# Nanobody edits against a Myxococcota ferredoxin-type protein

A tryptophan on a strand, accompanied by a loop arginine and a helical proline and histidine, marked the binding site on the target, a 2Fe-2S ferredoxin-type domain-containing protein from Myxococcota. The binder was a nanobody, edited in rounds that each began from the running best. All structures and binding outcomes here came from computational prediction, and none was measured.

Target sequence: MTRPSAATIQFGRDFGALEVPVGTTLLAAAARAKAPLGNACRGQGVCRACAVRVVRGAELLDAPGELERRMQLDPGWRMACKTRVARGGQLQLWIPHWGGDLPCP

Starting nanobody: QVQLVESGGGLVQPGGSLRLSCVDSRSIASIDFMNWYRQAPGKERELVAALLNGGITNYADSVKGRFTISRDNAKNTVYLQMRDLKPEDTAVYYCNLISIRRSSDDPWGQGTQVTVSS

Modelled complex:
Amino acid sequence: MTRPSAATIQFGRDFGALEVPVGTTLLAAAARAKAPLGNACRGQGVCRACAVRVVRGAELLDAPGELERRMQLDPGWRMACKTRVARGGQLQLWIPHWGGDLPCP
Amino acid sequence: QVQLVESGGGLVQPGGSLRLSCVDSRSIASIDFMNWYRQAPGKERELVAALLNGGITNYADSVKGRFTISRDNAKNTVYLQMRDLKPEDTAVYYCNLISIRRSSDDPWGQGTQVTVSS
């Protein structure tokens, strides 16, 4: 509507929502929202420190690459440092640090 | 089978201290999120403290500065150090250790009761 495709991302209960353009990594989006998220490997994609639960909107994200697939994450989890918004829409992300109810598997 | 046990609760006077322990059959080095929740009678379970594997912590506003979550890999234990306890801290405290690797089942333990009263 007002720009190239963008997604609105809700970060659990406590950190609110932020609009980001398509192409933004979930790690960069969390940083812009000041939602704490690990990045022990500094975004290199070789650790699970940046993992987030995708509560809603998984279809708006790019597909996991080879490195992410080798991490063998439970369904619904994505590595934020290697996951980009691919289409606009509404996303809801969660980790315990962001507050809110534990999502059902 | 994953087994998780909380301990260290008890009855304490206001202003007192307790340290809760959490032991899980899995190695805590393989755990991605380590959390403490509490539930008082008639209330919803609430997050008290969270520790990300990487050292980042988050605390409920009501316990900031009084509670500290930590881990000891050598003892395979997650702790909640509680200081300056208040009657509103009375609750059952639950440890929650989340693995995000495939096939994980992250069950709740039975919890440990903390009671703060004169």

Residues are numbered sequentially along each chain, without an antibody numbering scheme. At the start, the nanobody's CDR1 reached the target's Arg48, Trp77 and Pro96, CDR2 lay against His97, and CDR3 followed the stretch from Gln72 to Asp74.

## The margins of CDR3 and CDR1

Round 1 changed aspartate 106 to tyrosine in CDR3, and the predicted advantage in binding went to the variant. Neither side chain held a steady contact with the target, so the contacts did not explain the gain. Tyr106 was carried forward.

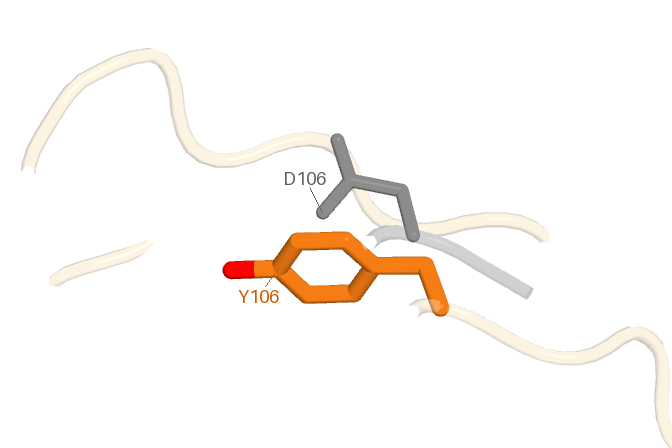
Aspartate 106 to tyrosine, with no target residue near enough to draw; close-ups show the old side chain in gray, the new one in orange and target residues in blue. These views use one predicted model apiece and draw its polar contacts as dashes; the text goes by what most predictions agree on, which may be fewer bonds.

In round 2, serine 30 to asparagine in CDR1 gave a variant predicted to bind about as strongly as the running best. Both small polar residues only grazed the target's Arg48, so there was probably little to gain or lose. Ser30 stayed.

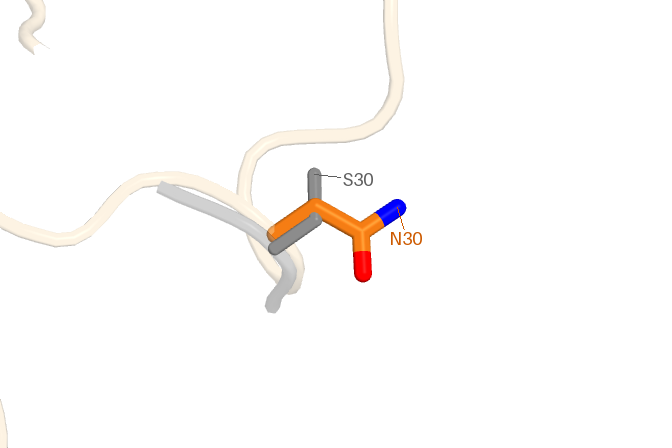
Serine 30 to asparagine, with no target residue close enough to appear.

## Around the target's Arg48 and Trp77

Round 3 combined serine 99 to glycine with arginine 101 to serine, both in CDR3, and the modelled complex appeared far less stable than the running best. Ser99 had only brushed the target's Asp74. Arg101 had packed against Arg48 and Gln72, despite sharing a positive charge with the former, and had hydrogen-bonded to the Met71 backbone. The variant had no reliable pose and was dropped. Lost packing or a floppier loop could have been responsible.

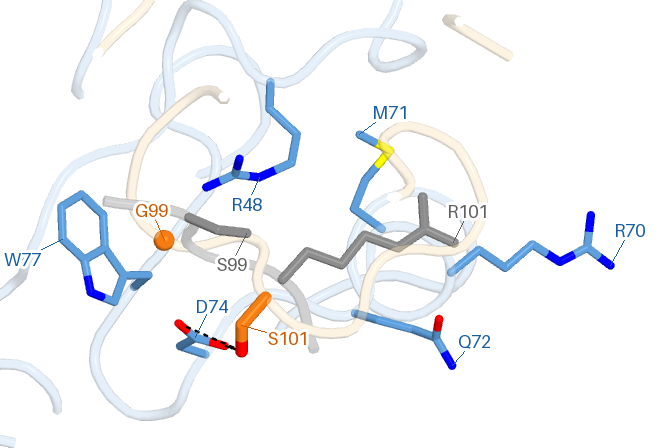
Arginine 101 to serine and serine 99 to glycine, near the target's Arg48, Met71, Gln72 and Asp74.

With phenylalanine 33 to tryptophan in CDR1 and arginine 101 to tyrosine, the round 4 variant was predicted to bind more weakly than the running best. Phe33 had rested against the target's Trp77, Ile95 and Pro96, a nonpolar patch well suited to an aromatic ring. The larger tryptophan may have crowded it, but the variant's placement was uncertain and the two effects could not be separated. Neither edit was kept.

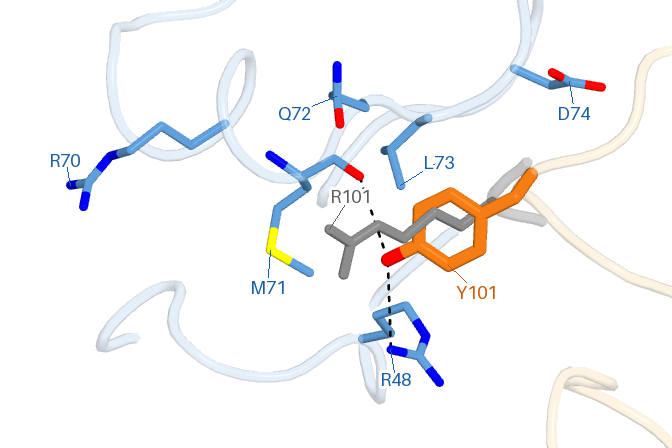
Arginine 101 to tyrosine, beside the target's Arg48, Met71, Gln72 and Leu73.

Round 5, isoleucine 100 to tyrosine in CDR3, was predicted to leave the nanobody a far poorer binder. Ile100 had packed among the target's Arg48, Leu73 and Trp77 while its backbone hydrogen-bonded to that of Asp74. No dependable pose emerged with tyrosine, whose long ring and polar hydroxyl may have fitted badly in this largely nonpolar space. Ile100 was retained.

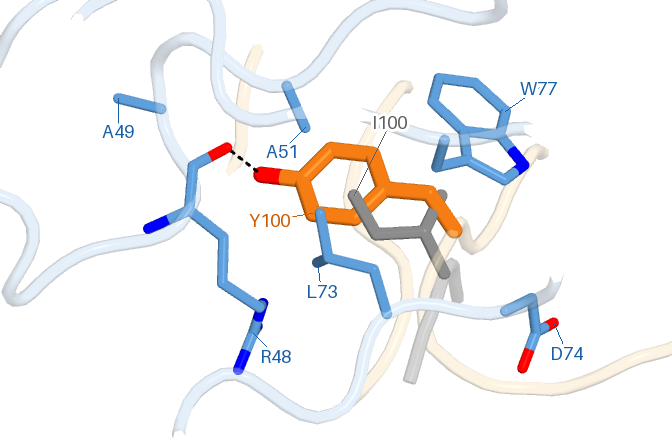
Isoleucine 100 to tyrosine, among the target's Arg48, Ala51, Leu73, Asp74 and Trp77.

Once round 6 had changed arginine 101 to phenylalanine, computed affinity was essentially unchanged. The ring packed on the target's Arg48, Met71 and Leu73, and the binder's Ile100 gained contact with Ala51. However, the hydrogen bond to the Met71 backbone disappeared, as did the one from the binder's Arg102 backbone to Asp74. New packing and relief from like-charge repulsion plausibly offset those losses. The running best kept Arg101.

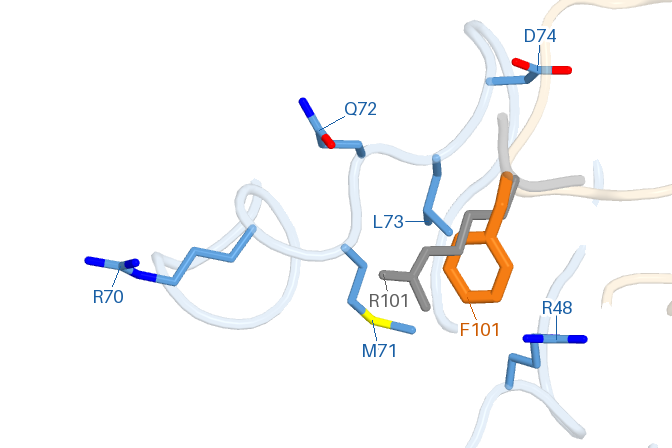
Arginine 101 to phenylalanine, with the target's Arg48, Met71 and Leu73.

## The face at the target's Pro96 and His97

Round 7 paired phenylalanine 33 to glutamate with isoleucine 56 to leucine in CDR2, and predicted binding favored the running best by a wide margin. Ile56 had lain against the target's Leu37 and His97, and Phe33 against the nonpolar patch. The variant could not be placed with confidence and was discarded. Burying a carboxylate beside the target's Trp77 and Ile95 seemed the likelier problem, though the leucine was never tested alone.

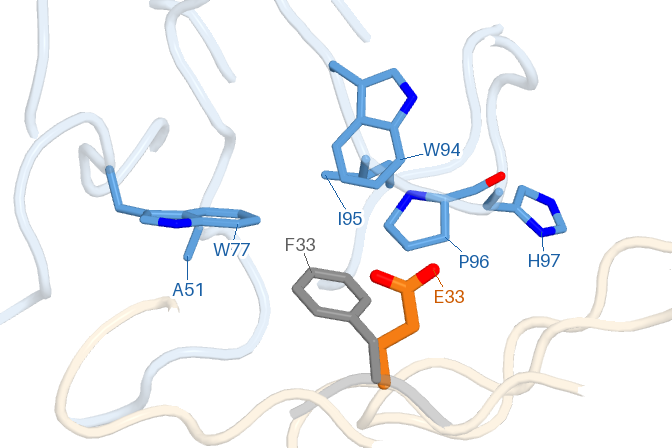
Phenylalanine 33 to glutamate, laid onto the earlier design's pose near the target's Trp77, Ile95 and Pro96.

The round 8 variant, alanine 50 to valine in CDR2, was predicted to bind more strongly than the running best. Alanine had scarcely reached the target's Pro96 and His97, whereas valine packed against His97. The binder's Leu47 also met Pro96 and its Ile98 met Trp94, although Asn58 lost its hydrogen bond to the His97 backbone. The extra methyl groups probably filled a gap. Val50 joined the running best.

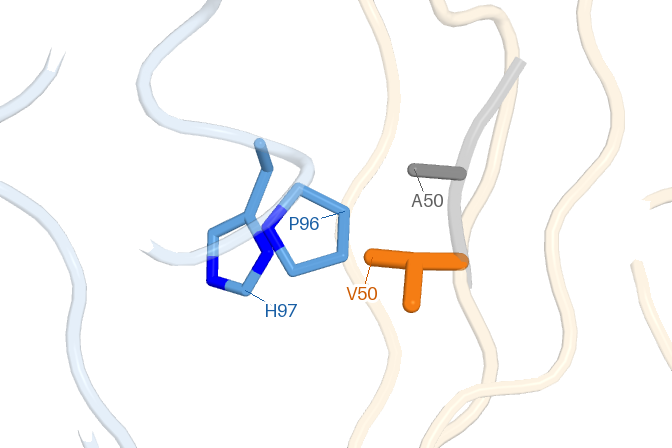
Alanine 50 to valine, facing the target's Pro96 and His97.

Carrying phenylalanine 33 to methionine and asparagine 35 to tyrosine, both in CDR1, the round 9 complex appeared much less stable in the prediction. Both original residues had packed on the target's Pro96, and no trustworthy pose replaced that arrangement. Methionine lacks a flat, rigid face, and tyrosine may have been too large for position 35. Either could have done the damage, and both were dropped.

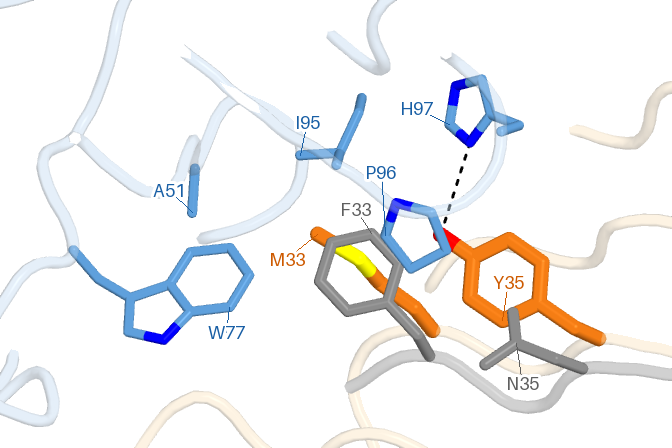
Phenylalanine 33 to methionine and asparagine 35 to tyrosine, by the target's Trp77, Ile95 and Pro96.

Round 10 brought asparagine 58 to tyrosine in CDR2 and serine 103 to arginine in CDR3, and the variant was predicted to bind tighter than the running best. Tyr58 packed on the target's His97 as asparagine had, Arg103 kept the backbone hydrogen bond to Asp74, and the binder's Leu47 lost touch with Pro96. A broader surface against the histidine or a positive charge near the aspartate might have helped, but neither was isolated. Both edits were carried forward.

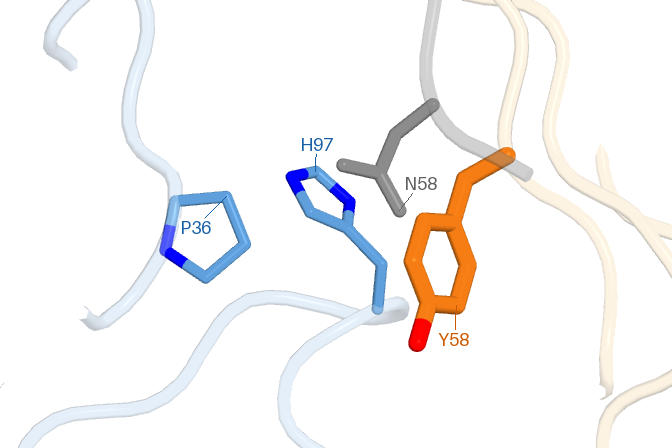
Asparagine 58 to tyrosine, next to the target's Pro36 and His97.

In round 11, phenylalanine 33 to leucine was predicted to make a poorer binder than the running best. Leucine still packed on the target's Pro96 but no longer on Trp77 or Ile95. The binder's Ile98 picked up contact with Trp77, apparently without making up the difference. This suggested that nonpolar character alone was insufficient and that the ring's reach mattered. Phe33 stayed.

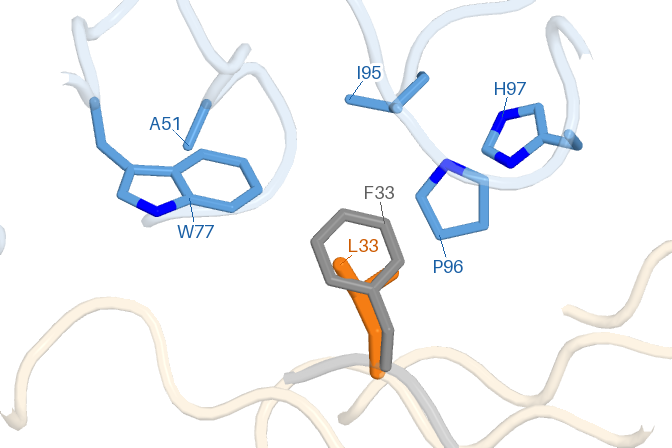
Phenylalanine 33 to leucine, opposite the target's Trp77, Ile95 and Pro96.

## CDR3 along the target's Asp74 loop, and neighboring CDR1

With isoleucine 100 to phenylalanine in the sequence for round 12, expected affinity was lower. Phenylalanine preserved the packing on the target's Arg48, Leu73 and Trp77 and the backbone bond to Asp74. It also reached Ala51, while the binder's Ile98 met Trp77. The added contacts did not account for the decline, but together with round 5 the result hinted that an aromatic ring strained this space. Ile100 remained.

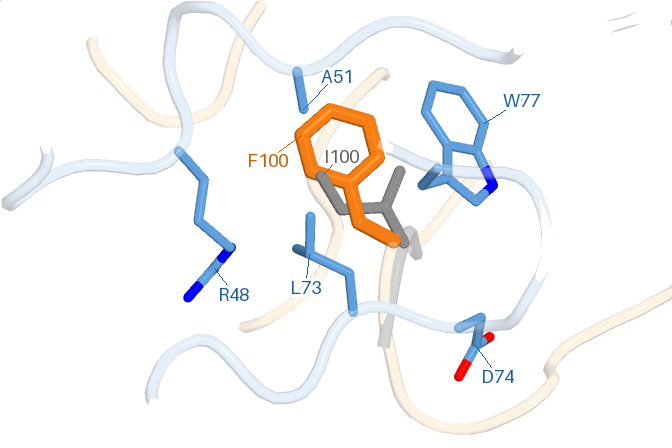
Isoleucine 100 to phenylalanine, surrounded by the target's Arg48, Ala51, Leu73 and Trp77.

Round 13 set arginine 101 to proline and arginine 102 to alanine against the running best, which held a large advantage in predicted binding. Pro101 kept packing on the target's Arg48 but lost Leu73 and the bond to the Met71 backbone. Ala102 merely skimmed Gln72 and Asp74, without the earlier backbone bond to Asp74, and the binder's Ile100 came away from Arg48. Proline restricts the backbone and lacks an amide hydrogen, so it may have distorted the loop, although alanine could have contributed. The pair was rejected.

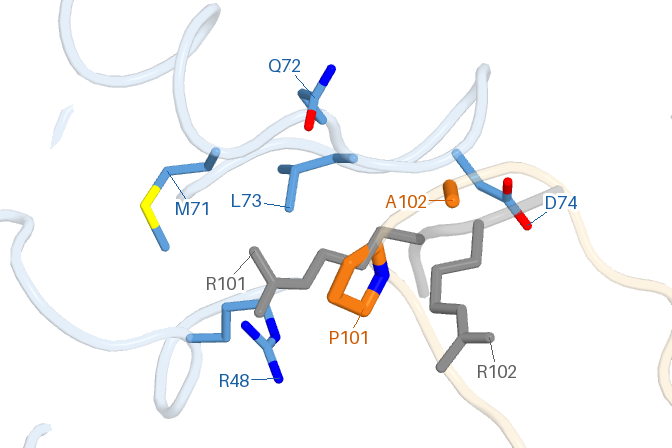
Arginine 101 to proline and arginine 102 to alanine, along the target's Arg48 and Met71 to Asp74.

Round 14 made asparagine 35 to serine in CDR1 and aspartate 105 to serine in CDR3, and this variant was computed to bind more strongly than the running best. Ser35 eased away from the target's Pro96, and Ser105 just reached the target's Pro105, where aspartate had made no steady contact. The larger changes lay nearby: the binder's Ser104 backbone bonded to Asp74, and Tyr106 hydrogen-bonded to Trp77 and packed on Pro105. Smaller side chains, or the loss of a negative charge, may have let CDR3 settle closer. Both edits were kept, with the credit unresolved.

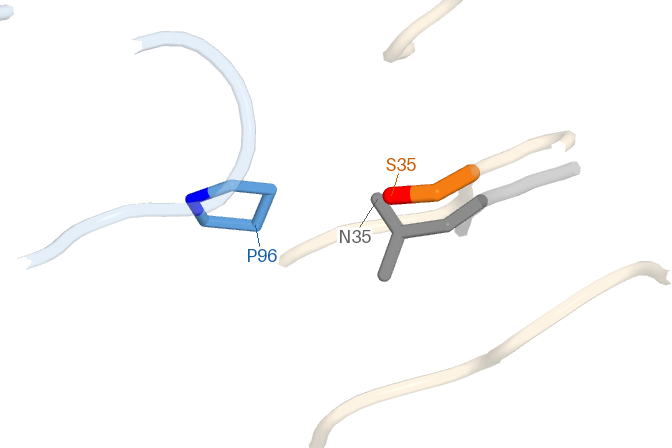
Asparagine 35 to serine, near the target's Pro96.

With phenylalanine 33 to valine in round 15, the modelled complex appeared far less stable than the running best. No credible pose was found. Valine, shorter even than leucine, probably could not span the target's Trp77, Ile95 and Pro96 as the ring had. Phe33 was retained.

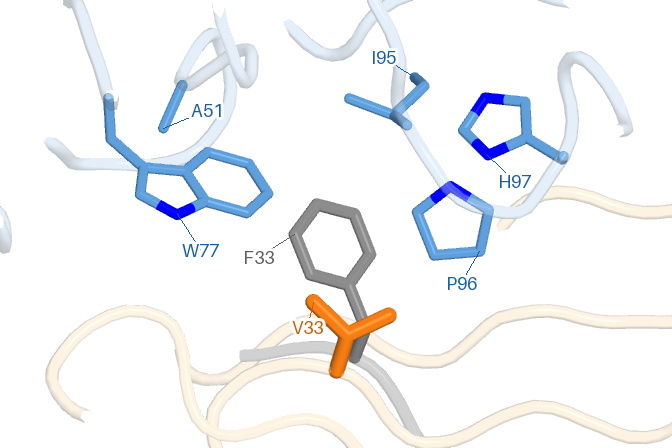
Phenylalanine 33 to valine, with the target's Trp77, Ile95 and Pro96.

The round 16 variant, arginine 102 to asparagine, was predicted to bind about the same as the running best. Either residue bonded to the target's Asp74 through its backbone, and the binder's Ile98 gained contact with Trp77. A main-chain interaction can survive a change of side chain, which likely explained the tie. Arg102 stayed.

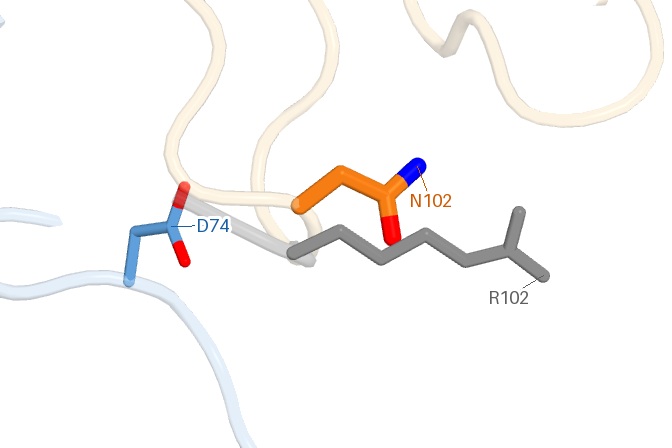
Arginine 102 to asparagine, beside the target's Asp74.

In round 17, arginine 101 to asparagine left predicted binding roughly unchanged. Arg101 had packed on the target's Arg48, Gln72 and Leu73 and hydrogen-bonded to Met71 and Asp74, all of which asparagine touched only lightly. The binder's Arg103 also lost its packing on Pro75, and Ser104 its bond to Asp74. Removing the repulsion with Arg48 may have compensated for these losses. The edit was not adopted.

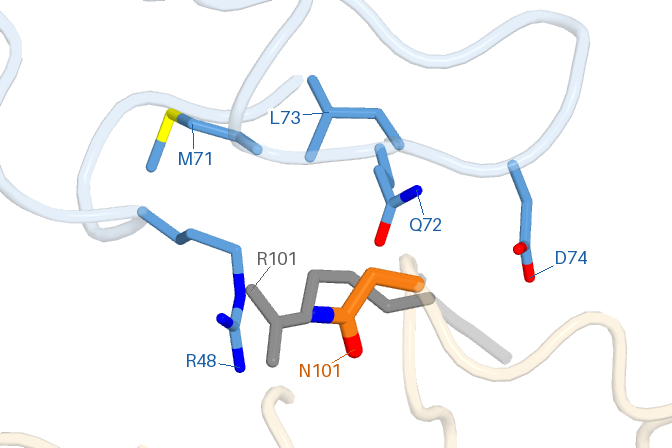
Arginine 101 to asparagine, near the target's Arg48 and Met71 to Asp74.

Once round 18 had put arginine 101 to lysine into the sequence, computed affinity was lower. Lysine still packed on the target's Arg48, like charge against like, but lost the contacts from Met71 to Asp74. The backbone bonds from the binder's Arg102 and Ser104 to Asp74 went too, as did Arg103's packing on Pro75. Lysine seemingly kept arginine's electrostatic cost without its compensating contacts, and it was dropped.

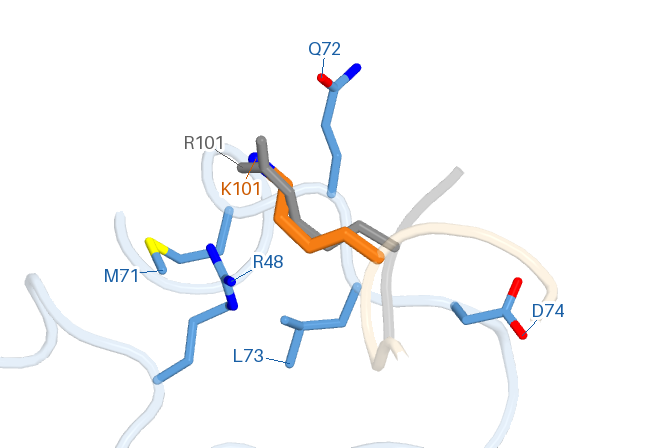
Arginine 101 to lysine, near the target's Arg48, Met71 and Asp74.

## The interface as a whole

The overall best was the round 14 design, which differed from the start by Ser35, Val50, Tyr58, Arg103, Ser105 and Tyr106. It was predicted to bind far better than the starting nanobody, with a confidently modelled interface.

Final nanobody: QVQLVESGGGLVQPGGSLRLSCVDSRSIASIDFMSWYRQAPGKERELVAVLLNGGITYYADSVKGRFTISRDNAKNTVYLQMRDLKPEDTAVYYCNLISIRRRSSYPWGQGTQVTVSS

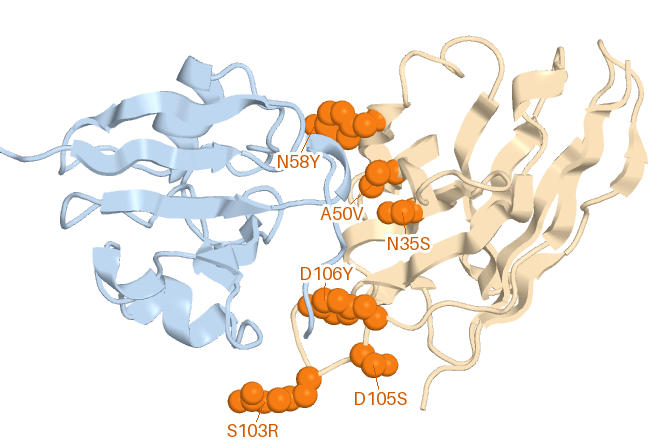
The final complex, with the target in pale blue, the binder in pale orange and the side chains that differ from the start as orange spheres.

The predictions favored two nonpolar anchors on the binder: Phe33 across the target's Trp77, Ile95 and Pro96, and the branched Ile100 among Arg48, Leu73 and Trp77. They also favored a CDR3 backbone able to hydrogen-bond to the target's Asp74 from positions 100 to 104. Position 102 accepted asparagine, and position 101 accepted arginine, phenylalanine or asparagine.

Around the target's Pro96 and His97, they favored valine over alanine at position 50. Tyr58 with Arg103, and Ser35 with Ser105, were supported only as pairs. In the final model, the binder's Tyr106 bonded to Trp77 and, with Ile98 and Trp108, covered the target's Leu102. The salt bridge from the binder's Asp32 to Arg48 was still present but was never tested.

The predictions argued against shorter aliphatic residues at position 33, aromatic rings at 100 and lysine at 101. With less certainty, since these came in paired edits, they also disfavored glutamate, methionine or tryptophan at 33, tyrosine at 35, and glycine or proline in the part of CDR3 that meets the target's Asp74 loop.